Student: The target is acyl carrier protein from Pseudomonas: MDNEALRNKLNVMIAEQLGISEQEVSRGYGGYGHTLENLGADEYDIISLLMALSGEFGISISDEDAQTLDTPKAIYEYILKQTKG

The starting binder is a nanobody: QVQLQESGGGLVAAGGSLRLSCAASGNIGLIYLMGWYRQAPGKERELVASISLLGSTYYADSVKGRFTISRDNAKNTVYLAMASLKPEDTAVYYCAASEFDPDVRPTPEDPNYDYWGQGTQVTVSS

The predicted pose of the binder on its target:
Amino acid sequence: MDNEALRNKLNVMIAEQLGISEQEVSRGYGGYGHTLENLGADEYDIISLLMALSGEFGISISDEDAQTLDTPKAIYEYILKQTKG
Amino acid sequence: QVQLQESGGGLVAAGGSLRLSCAASGNIGLIYLMGWYRQAPGKERELVASISLLGSTYYADSVKGRFTISRDNAKNTVYLAMASLKPEDTAVYYCAASEFDPDVRPTPEDPNYDYWGQGTQVTVSS
């Protein structure tokens, strides 16, 4: 999966979890304080998303790593590292 | 079918310390919330402390600064370190847990935990 396809798939998954548009999710890649919390996520949303990502990409996300995945950008970079590494 | 087993209760002098443990066993899915409740004679069961899978904690005002909740996710075990114990802390302490369910959103204050232990007595003598 190329980087654009990964980003698009991640945007869909985040948008569906949070009930927001993909356009709103994509702003989180600019690093301008668009945390998942700022996009409307609570802890339950974050856990649901990370479980869905683990299943979709066949990866295991530790509790320590999960605490660092607070923006769409952080999640994207993490999945790149875990799948293309 | 998840089973919760408390341990660590007992008799302790005022000012003393105890550490409660509660292990989940059985056919365990992902445990999202674990917590401790207590019930003193003649009183309603009250939430003492809770901890989420990601480590977010809640404490009742009556125990803040004296009690510390922690969990070991690999063992599905929750702990309650109790210090500076007072006679008013005397109660049966119950462990509670909820599994993660994407369709049901529990909160630390929600009394509808899925699983409950049988309780362990803590008695603080003056």

Tutor: Every structure and binding effect we discuss is computed, not measured.

Student: Numbering sequentially along each chain, what happens to affinity when Gly55→Thr in the binder's CDR2 and Arg105→Lys in CDR3 are introduced? Neither original residue has reliable contacts, since the starting pose is uncertain.

Tutor: Predicted affinity holds steady. This variant's pose is uncertain too, so the starting design remains the template we build on.

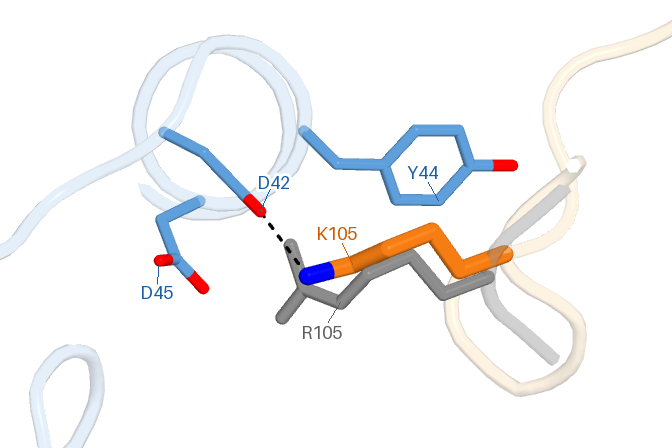
Arg105→Lys with target Asp42, Tyr44 and Asp45, showing the old side chain in gray, the new in orange and target residues in blue. Here and below, any dashes link polar atoms that lie close in one sampled model; the text goes by what most predictions agree on, which may be fewer bonds.

Student: Would you expect Leu30→Phe, at a CDR1 position with no dependable contacts, to loosen the binder's hold?

Tutor: No, it is predicted to tighten it, and this becomes the template. Phe30 settles against the target's Ile47, Leu50, Met51 and Ile61. The broad ring probably covers this hydrophobic patch well enough to anchor a pose.

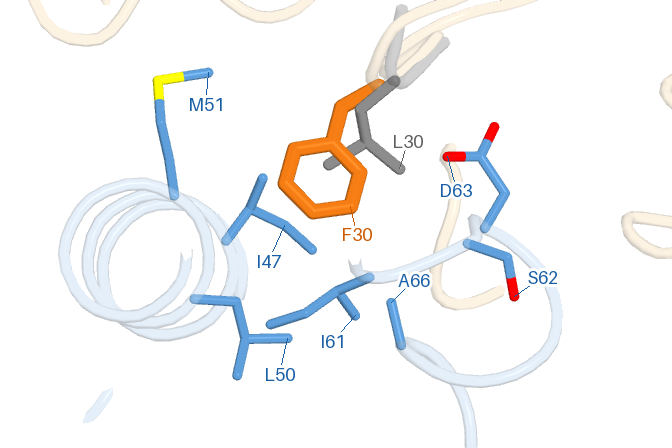
Leu30→Phe with target Ile47, Leu50, Met51 and Ile61, the old binder overlaid on the new pose.

Student: Imagine changing only Tyr32→Trp in CDR1 and Pro106→Arg in CDR3. Tyr32 rests on target Ile47, while Pro106 has no lasting contact. How would affinity compare?

Tutor: Predicted affinity is much higher, and both substitutions carry forward. Trp32 spans target Glu43, Tyr44 and Ile47, Arg106 grazes Tyr44, and the binder's Val104 gains a backbone hydrogen bond to Tyr44. The larger ring may bury more surface, and arginine may suit this acidic target, but their shares can't be separated.

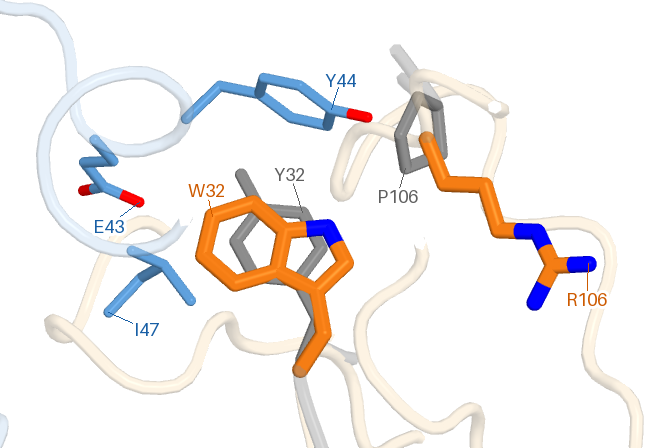
Tyr32→Trp and Pro106→Arg with target Glu43, Tyr44 and Ile47.

Student: What is the expected outcome of Ile31→Leu in CDR1, where the backbone hydrogen-bonds to target Asp63?

Tutor: Probably unchanged binding, so the template stays. Leucine keeps the bond, as one might expect of a main-chain contact.

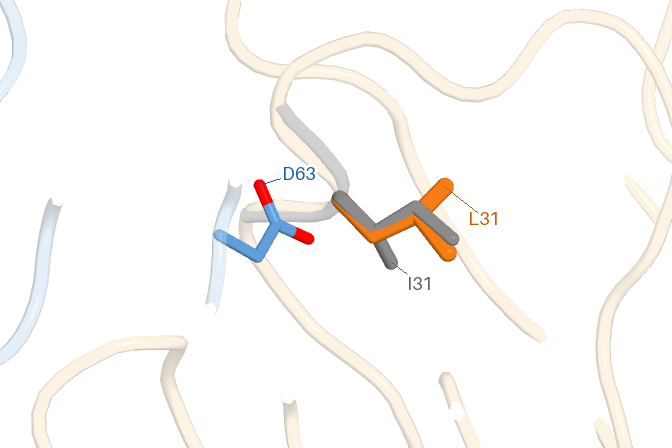
Ile31→Leu with target Asp63.

Student: Do Gly29→Arg and Phe30→Asp in CDR1 make the association less stable? Gly29 skims target Asp63, and Phe30 covers the hydrophobic patch, also reaching Asp63 and Ala66.

Tutor: Yes, far less stable in the prediction, with no reliable pose. We keep the template. A carboxylate is a poor partner for greasy side chains beside an aspartate, though Arg29 could share the blame.

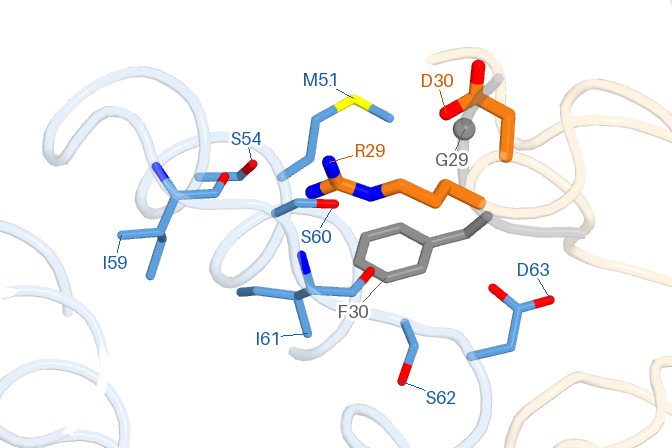
Gly29→Arg and Phe30→Asp overlaid on the template's pose, with target Met51, Ile61 and Asp63.

Student: What happens to affinity with Gly29→Gln and, in CDR3, Val104→Arg? Gly29 has only that light touch, and Val104 its backbone bond to target Tyr44.

Tutor: Predicted affinity rises, making this the template. Gln29 brushes target Met51, Ser54 and Ile61, and Arg104 keeps the backbone bond. These contacts explain little; added positive charge might help, but neither substitution is isolated.

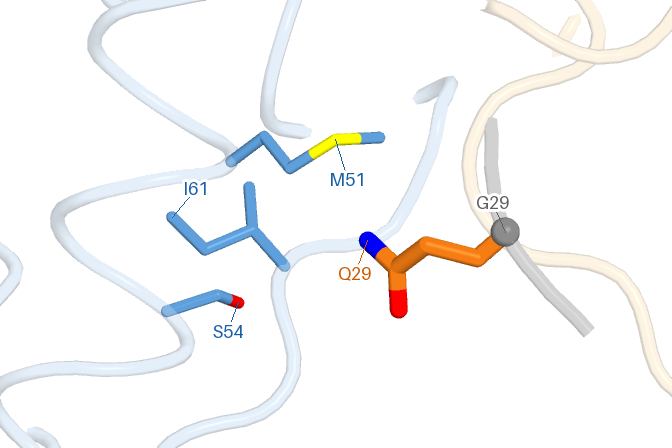
Gly29→Gln with target Met51, Ser54 and Ile61.

Student: Would Leu54→Phe and Ser56→Lys in CDR2 loosen the hold? Leu54 nestles among target Glu43, Ile46, Ile47 and Gln67, and Ser56 hydrogen-bonds to Glu43.

Tutor: Yes, the modelled hold loosens greatly, so both are dropped. Phe54 keeps the same neighbors, while Lys56 leans on Glu43 without the hydrogen bond. The binder's Leu53 and Asn73 add packing on target Gln67, Leu53 also on Ala66. The lost bond or the ring's bulk may outweigh those gains.

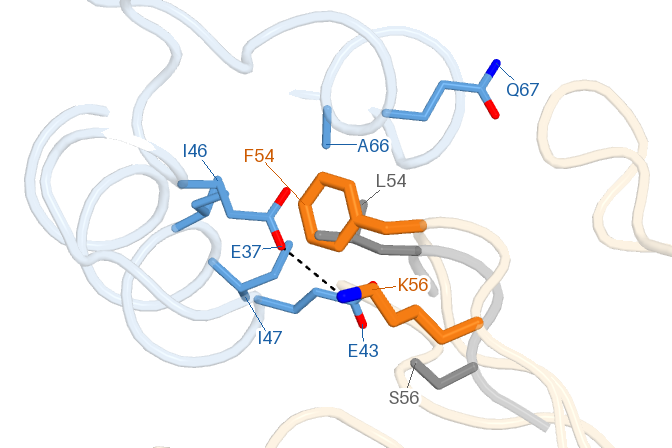
Leu54→Phe and Ser56→Lys with target Glu43, Ile46, Ile47 and Gln67.

Student: Suppose the only differences are Leu53→Phe in CDR2 and Asp101→Thr in CDR3. Leu53 lies against target Ile47 and Asp63, and Asp101's backbone bonds to Tyr44. How does affinity compare?

Tutor: It is computed to be far lower, and the template stands. No trustworthy pose remains, and this pair alone can't tell us which substitution is responsible.

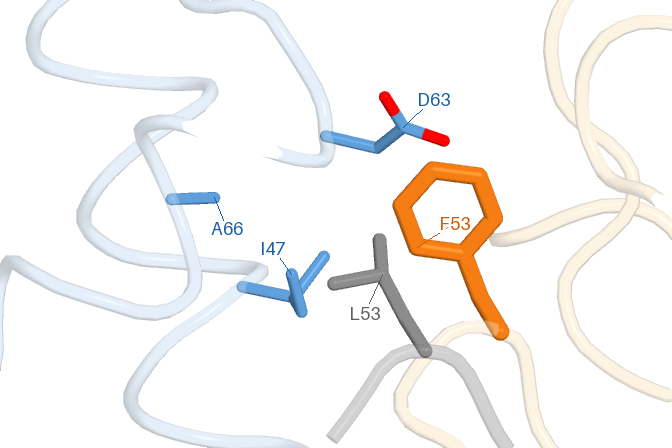
Leu53→Phe with target Ile47, Asp63 and Ala66.

Student: What should we expect from Ser56→Ala, at the serine bonded to target Glu43?

Tutor: Probably diminished binding, so serine stays. Ala56 only grazes Glu43, although the binder's Gln29 gains a hydrogen bond to the backbone of target Ile61. Since just a hydroxyl is removed, its bond to the carboxylate likely matters.

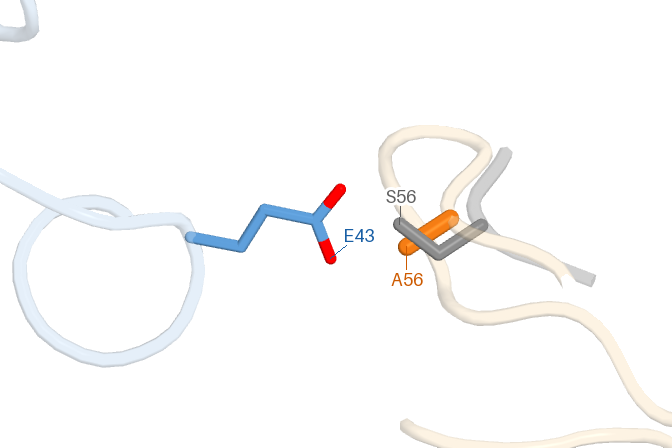
Ser56→Ala with target Glu43.

Student: Does Leu53→Phe alone, replacing the leucine against target Ile47 and Asp63, destabilize the association?

Tutor: Yes, predicted stability drops sharply and the pose becomes uncertain, so leucine stays. This substitution could account for the earlier loss without Asp101→Thr. The space seems too tight for a rigid ring.

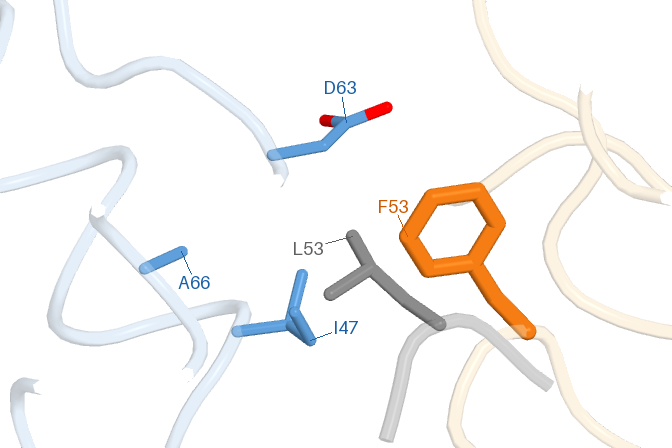
Leu53→Phe with target Ile47, Asp63 and Ala66.

Student: What happens to affinity on reverting Arg104→Val and Arg106→Pro? Arg104's backbone bonds to target Tyr44, which Arg106 touches lightly.

Tutor: Predicted affinity falls, and both arginines are kept. Val104 merely brushes Tyr44, and Pro106 makes no lasting contact. Losing two positive charges near an acidic surface, or reshaping the loop, could explain it.

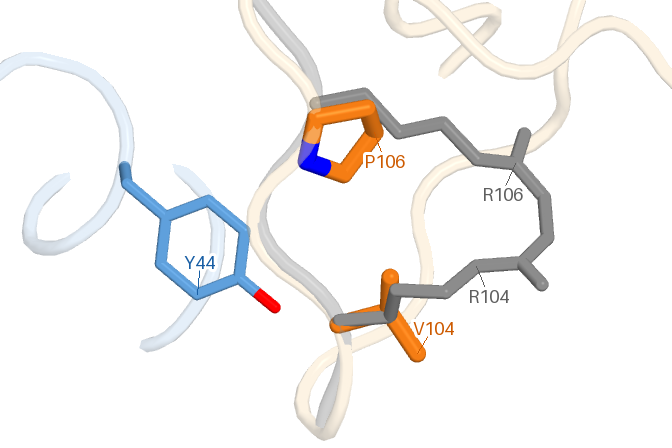
Arg104→Val and Arg106→Pro with target Tyr44.

Student: Would Phe30→Leu loosen the hold, given that Phe30 lies across target Ile47, Leu50, Met51 and Ile61?

Tutor: Yes, the predicted hold loosens, so we retain phenylalanine. Of those four, leucine keeps only Met51. Its new backbone bond to Asp63, and the binder's Gln29 resting on target Ser60, apparently can't replace the ring's coverage.

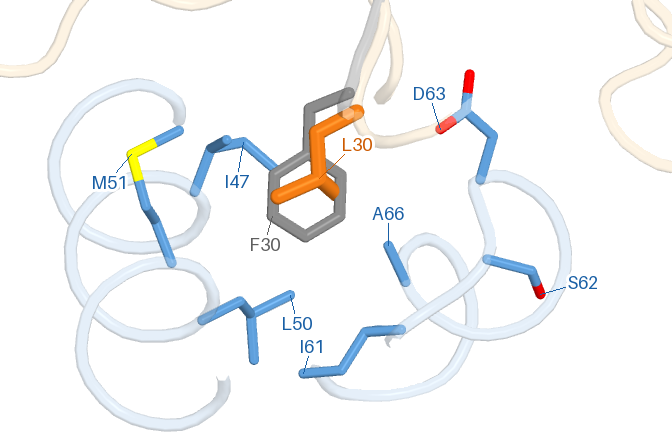
Phe30→Leu with target Ile47, Leu50, Met51, Ile61 and Asp63.

Student: Picture the template with Ser52→Val and Ser56→Gly. Both CDR2 serines hydrogen-bond to target Glu43. How would affinity compare?

Tutor: Modelled affinity is lower, so the serines remain. Val52 hardly reaches Glu43, and Gly56 bonds to it through the backbone. That seems a poor trade for two hydroxyls around the carboxylate.

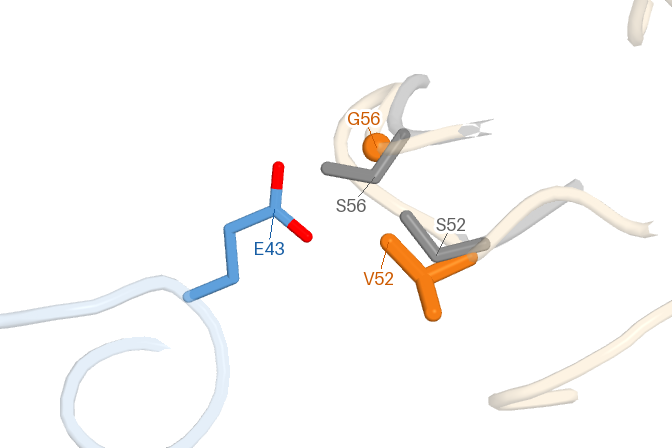
Ser52→Val and Ser56→Gly with target Glu43.

Student: What is the expected outcome of Asp101→Val and Arg106→Tyr? Asp101 has the backbone bond to target Tyr44, and Arg106 its glancing contact.

Tutor: Probably unchanged binding, with no change of template. Val101 only skims Tyr44, and Tyr106 has no stable contact. Either those interactions matter little or the effects offset; removing one charge of each sign does preserve net charge.

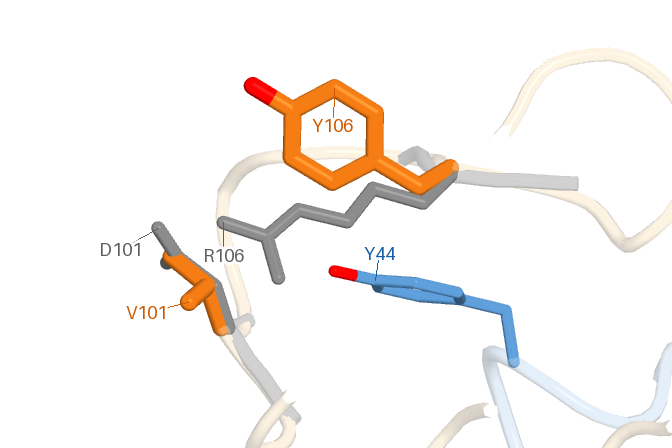
Asp101→Val and Arg106→Tyr with target Tyr44.

Student: Do Leu53→Tyr and, in CDR3, Pro102→Gly make the association less stable? Leu53 meets target Ile47 and Asp63, and Pro102 rests on Met51.

Tutor: Yes, much less stable by prediction, so neither is adopted. Tyr53 packs against and hydrogen-bonds to Asp63, and Gly102's backbone bonds to Tyr44. But the binder's Phe30 loses Leu50 and Ile61, and Ile31 loses its bond to Asp63. A ring at 53 may displace CDR1, though glycine's flexibility could contribute.

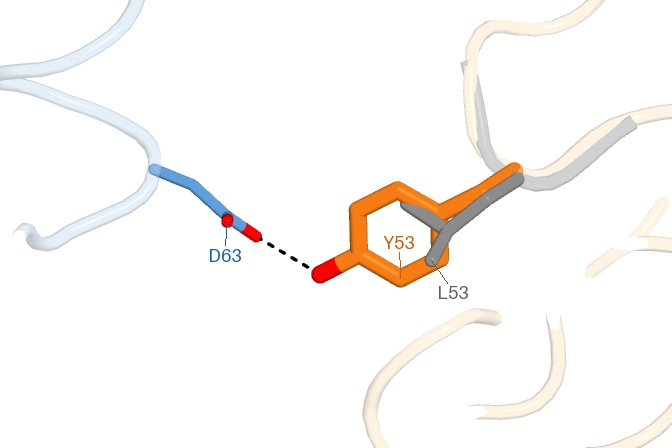
Leu53→Tyr with target Asp63, the old binder overlaid on the new pose.

Student: What happens to affinity with Phe30→Tyr and Arg104→Val, changing the ring on the hydrophobic patch and the residue whose backbone bonds to target Tyr44?

Tutor: Predicted affinity falls, leaving the template in place. Tyr30 keeps Ile47 and Met51 but stops packing on Leu50 and Ile61, instead bonding to Ile61's backbone and, through its own backbone, to Asp63. Val104 keeps its bond, while the binder's framework Arg71 loses a salt bridge to Asp63. The hydroxyl may disturb the ring's fit, but losing Arg104 could matter too.

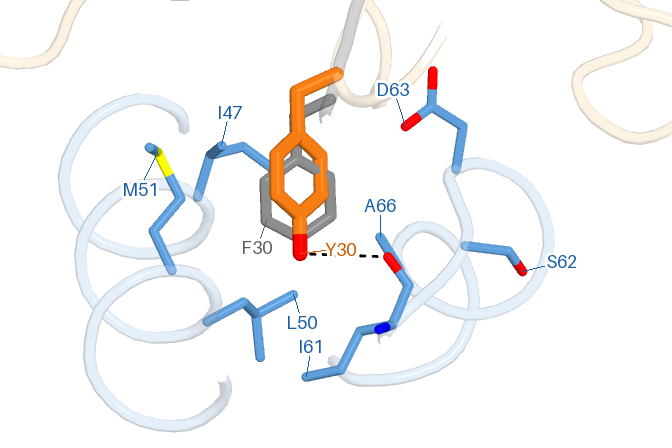
Phe30→Tyr with target Ile47, Leu50, Met51, Ile61 and Asp63.

Student: Would you expect Ser52→Thr and Leu54→Val to loosen the hold? Ser52 bonds to target Glu43, and Leu54 contacts Glu43, Ile46, Ile47 and Gln67.

Tutor: Yes, it is predicted to loosen, and both are set aside. Thr52 loses the bond despite having a hydroxyl, and Val54 reaches only Glu43, though the binder's Leu53 and Asn73 gain packing on Gln67. Threonine's branch may misdirect its hydroxyl, and valine is probably too short.

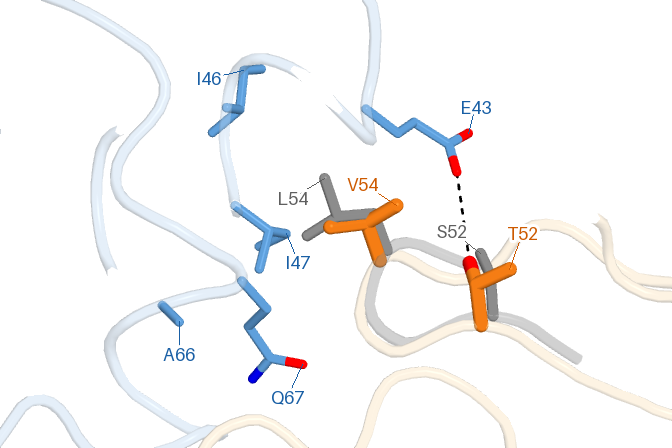
Ser52→Thr and Leu54→Val with target Glu43, Ile46, Ile47 and Gln67.

Student: Imagine Leu54→His and Arg104→Trp, replacing that same leucine and the arginine backbone-bonded to target Tyr44. How would affinity compare?

Tutor: Predicted affinity is far lower, without a credible pose, so the template holds. A polar ring may suit the target's two isoleucines poorly, or tryptophan may disrupt CDR3.

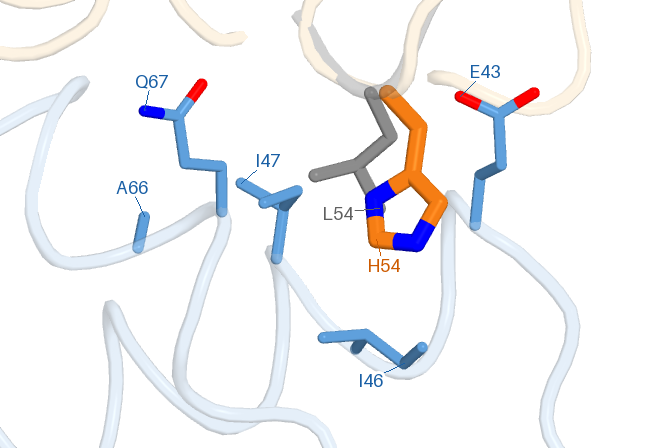
Leu54→His overlaid on the template's pose, with target Glu43, Ile46, Ile47 and Gln67.

Student: What should we expect from Ser56→Asn and Asp101→Trp? Ser56 bonds to target Glu43, and Asp101's backbone to Tyr44.

Tutor: Probably greatly diminished binding, so neither is kept. The pose is too uncertain to read contacts. Asparagine may not reproduce serine's bonding geometry, or tryptophan may crowd the loop.

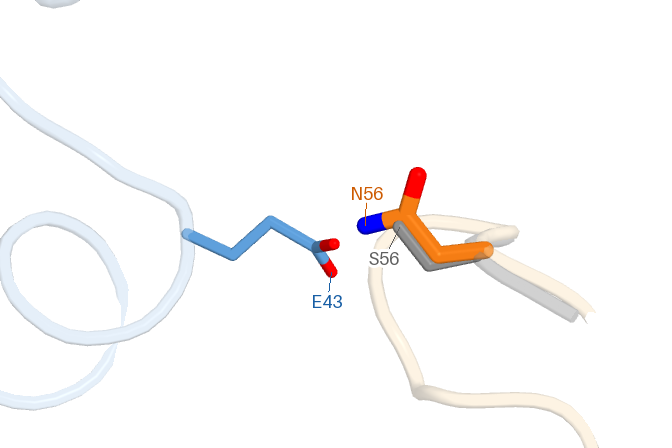
Ser56→Asn overlaid on the template's pose, with target Glu43.

Student: Which design is best overall?

Tutor: The one carrying Gly29→Gln, Leu30→Phe, Tyr32→Trp, Val104→Arg and Pro106→Arg. It is predicted to bind far better than the start, with moderate confidence in its interface: QVQLQESGGGLVAAGGSLRLSCAASGNIQFIWLMGWYRQAPGKERELVASISLLGSTYYADSVKGRFTISRDNAKNTVYLAMASLKPEDTAVYYCAASEFDPDRRRTPEDPNYDYWGQGTQVTVSS

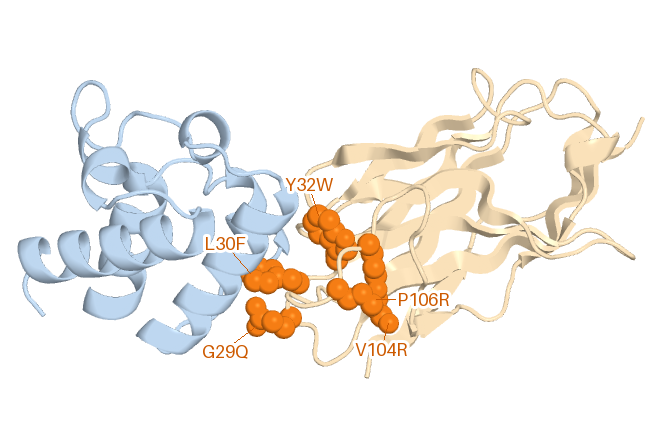
The final complex, with the target pale blue, the binder pale orange and side chains differing from the start as orange spheres.

Student: So what does this target want from a binder?

Tutor: The predictions favor hydrophobic cover for its helical surface around Ile47 and Met51. In the binder, that means Phe30 reaching Leu50 and Ile61, Trp32 and Phe100 against Tyr44 and Ile47, Pro102 on Met51, and leucines at 53 and 54.

They also favor polar partners around that patch: small hydroxyls at 52 and 56 for target Glu43, Arg71 and Ile31's backbone for Asp63, Asn73 for Gln67, Arg105 for Asp42, and CDR3 backbone bonds to Tyr44. Arginines at 104 and 106 are favored as a pair, while 31 tolerates leucine.

The clearest things to avoid are shrinking Phe30, putting a ring at 53 and removing Ser56's hydroxyl. Polar groups at 30 and replacements at 52 or 54 also look unfavorable, though they appear only alongside other substitutions.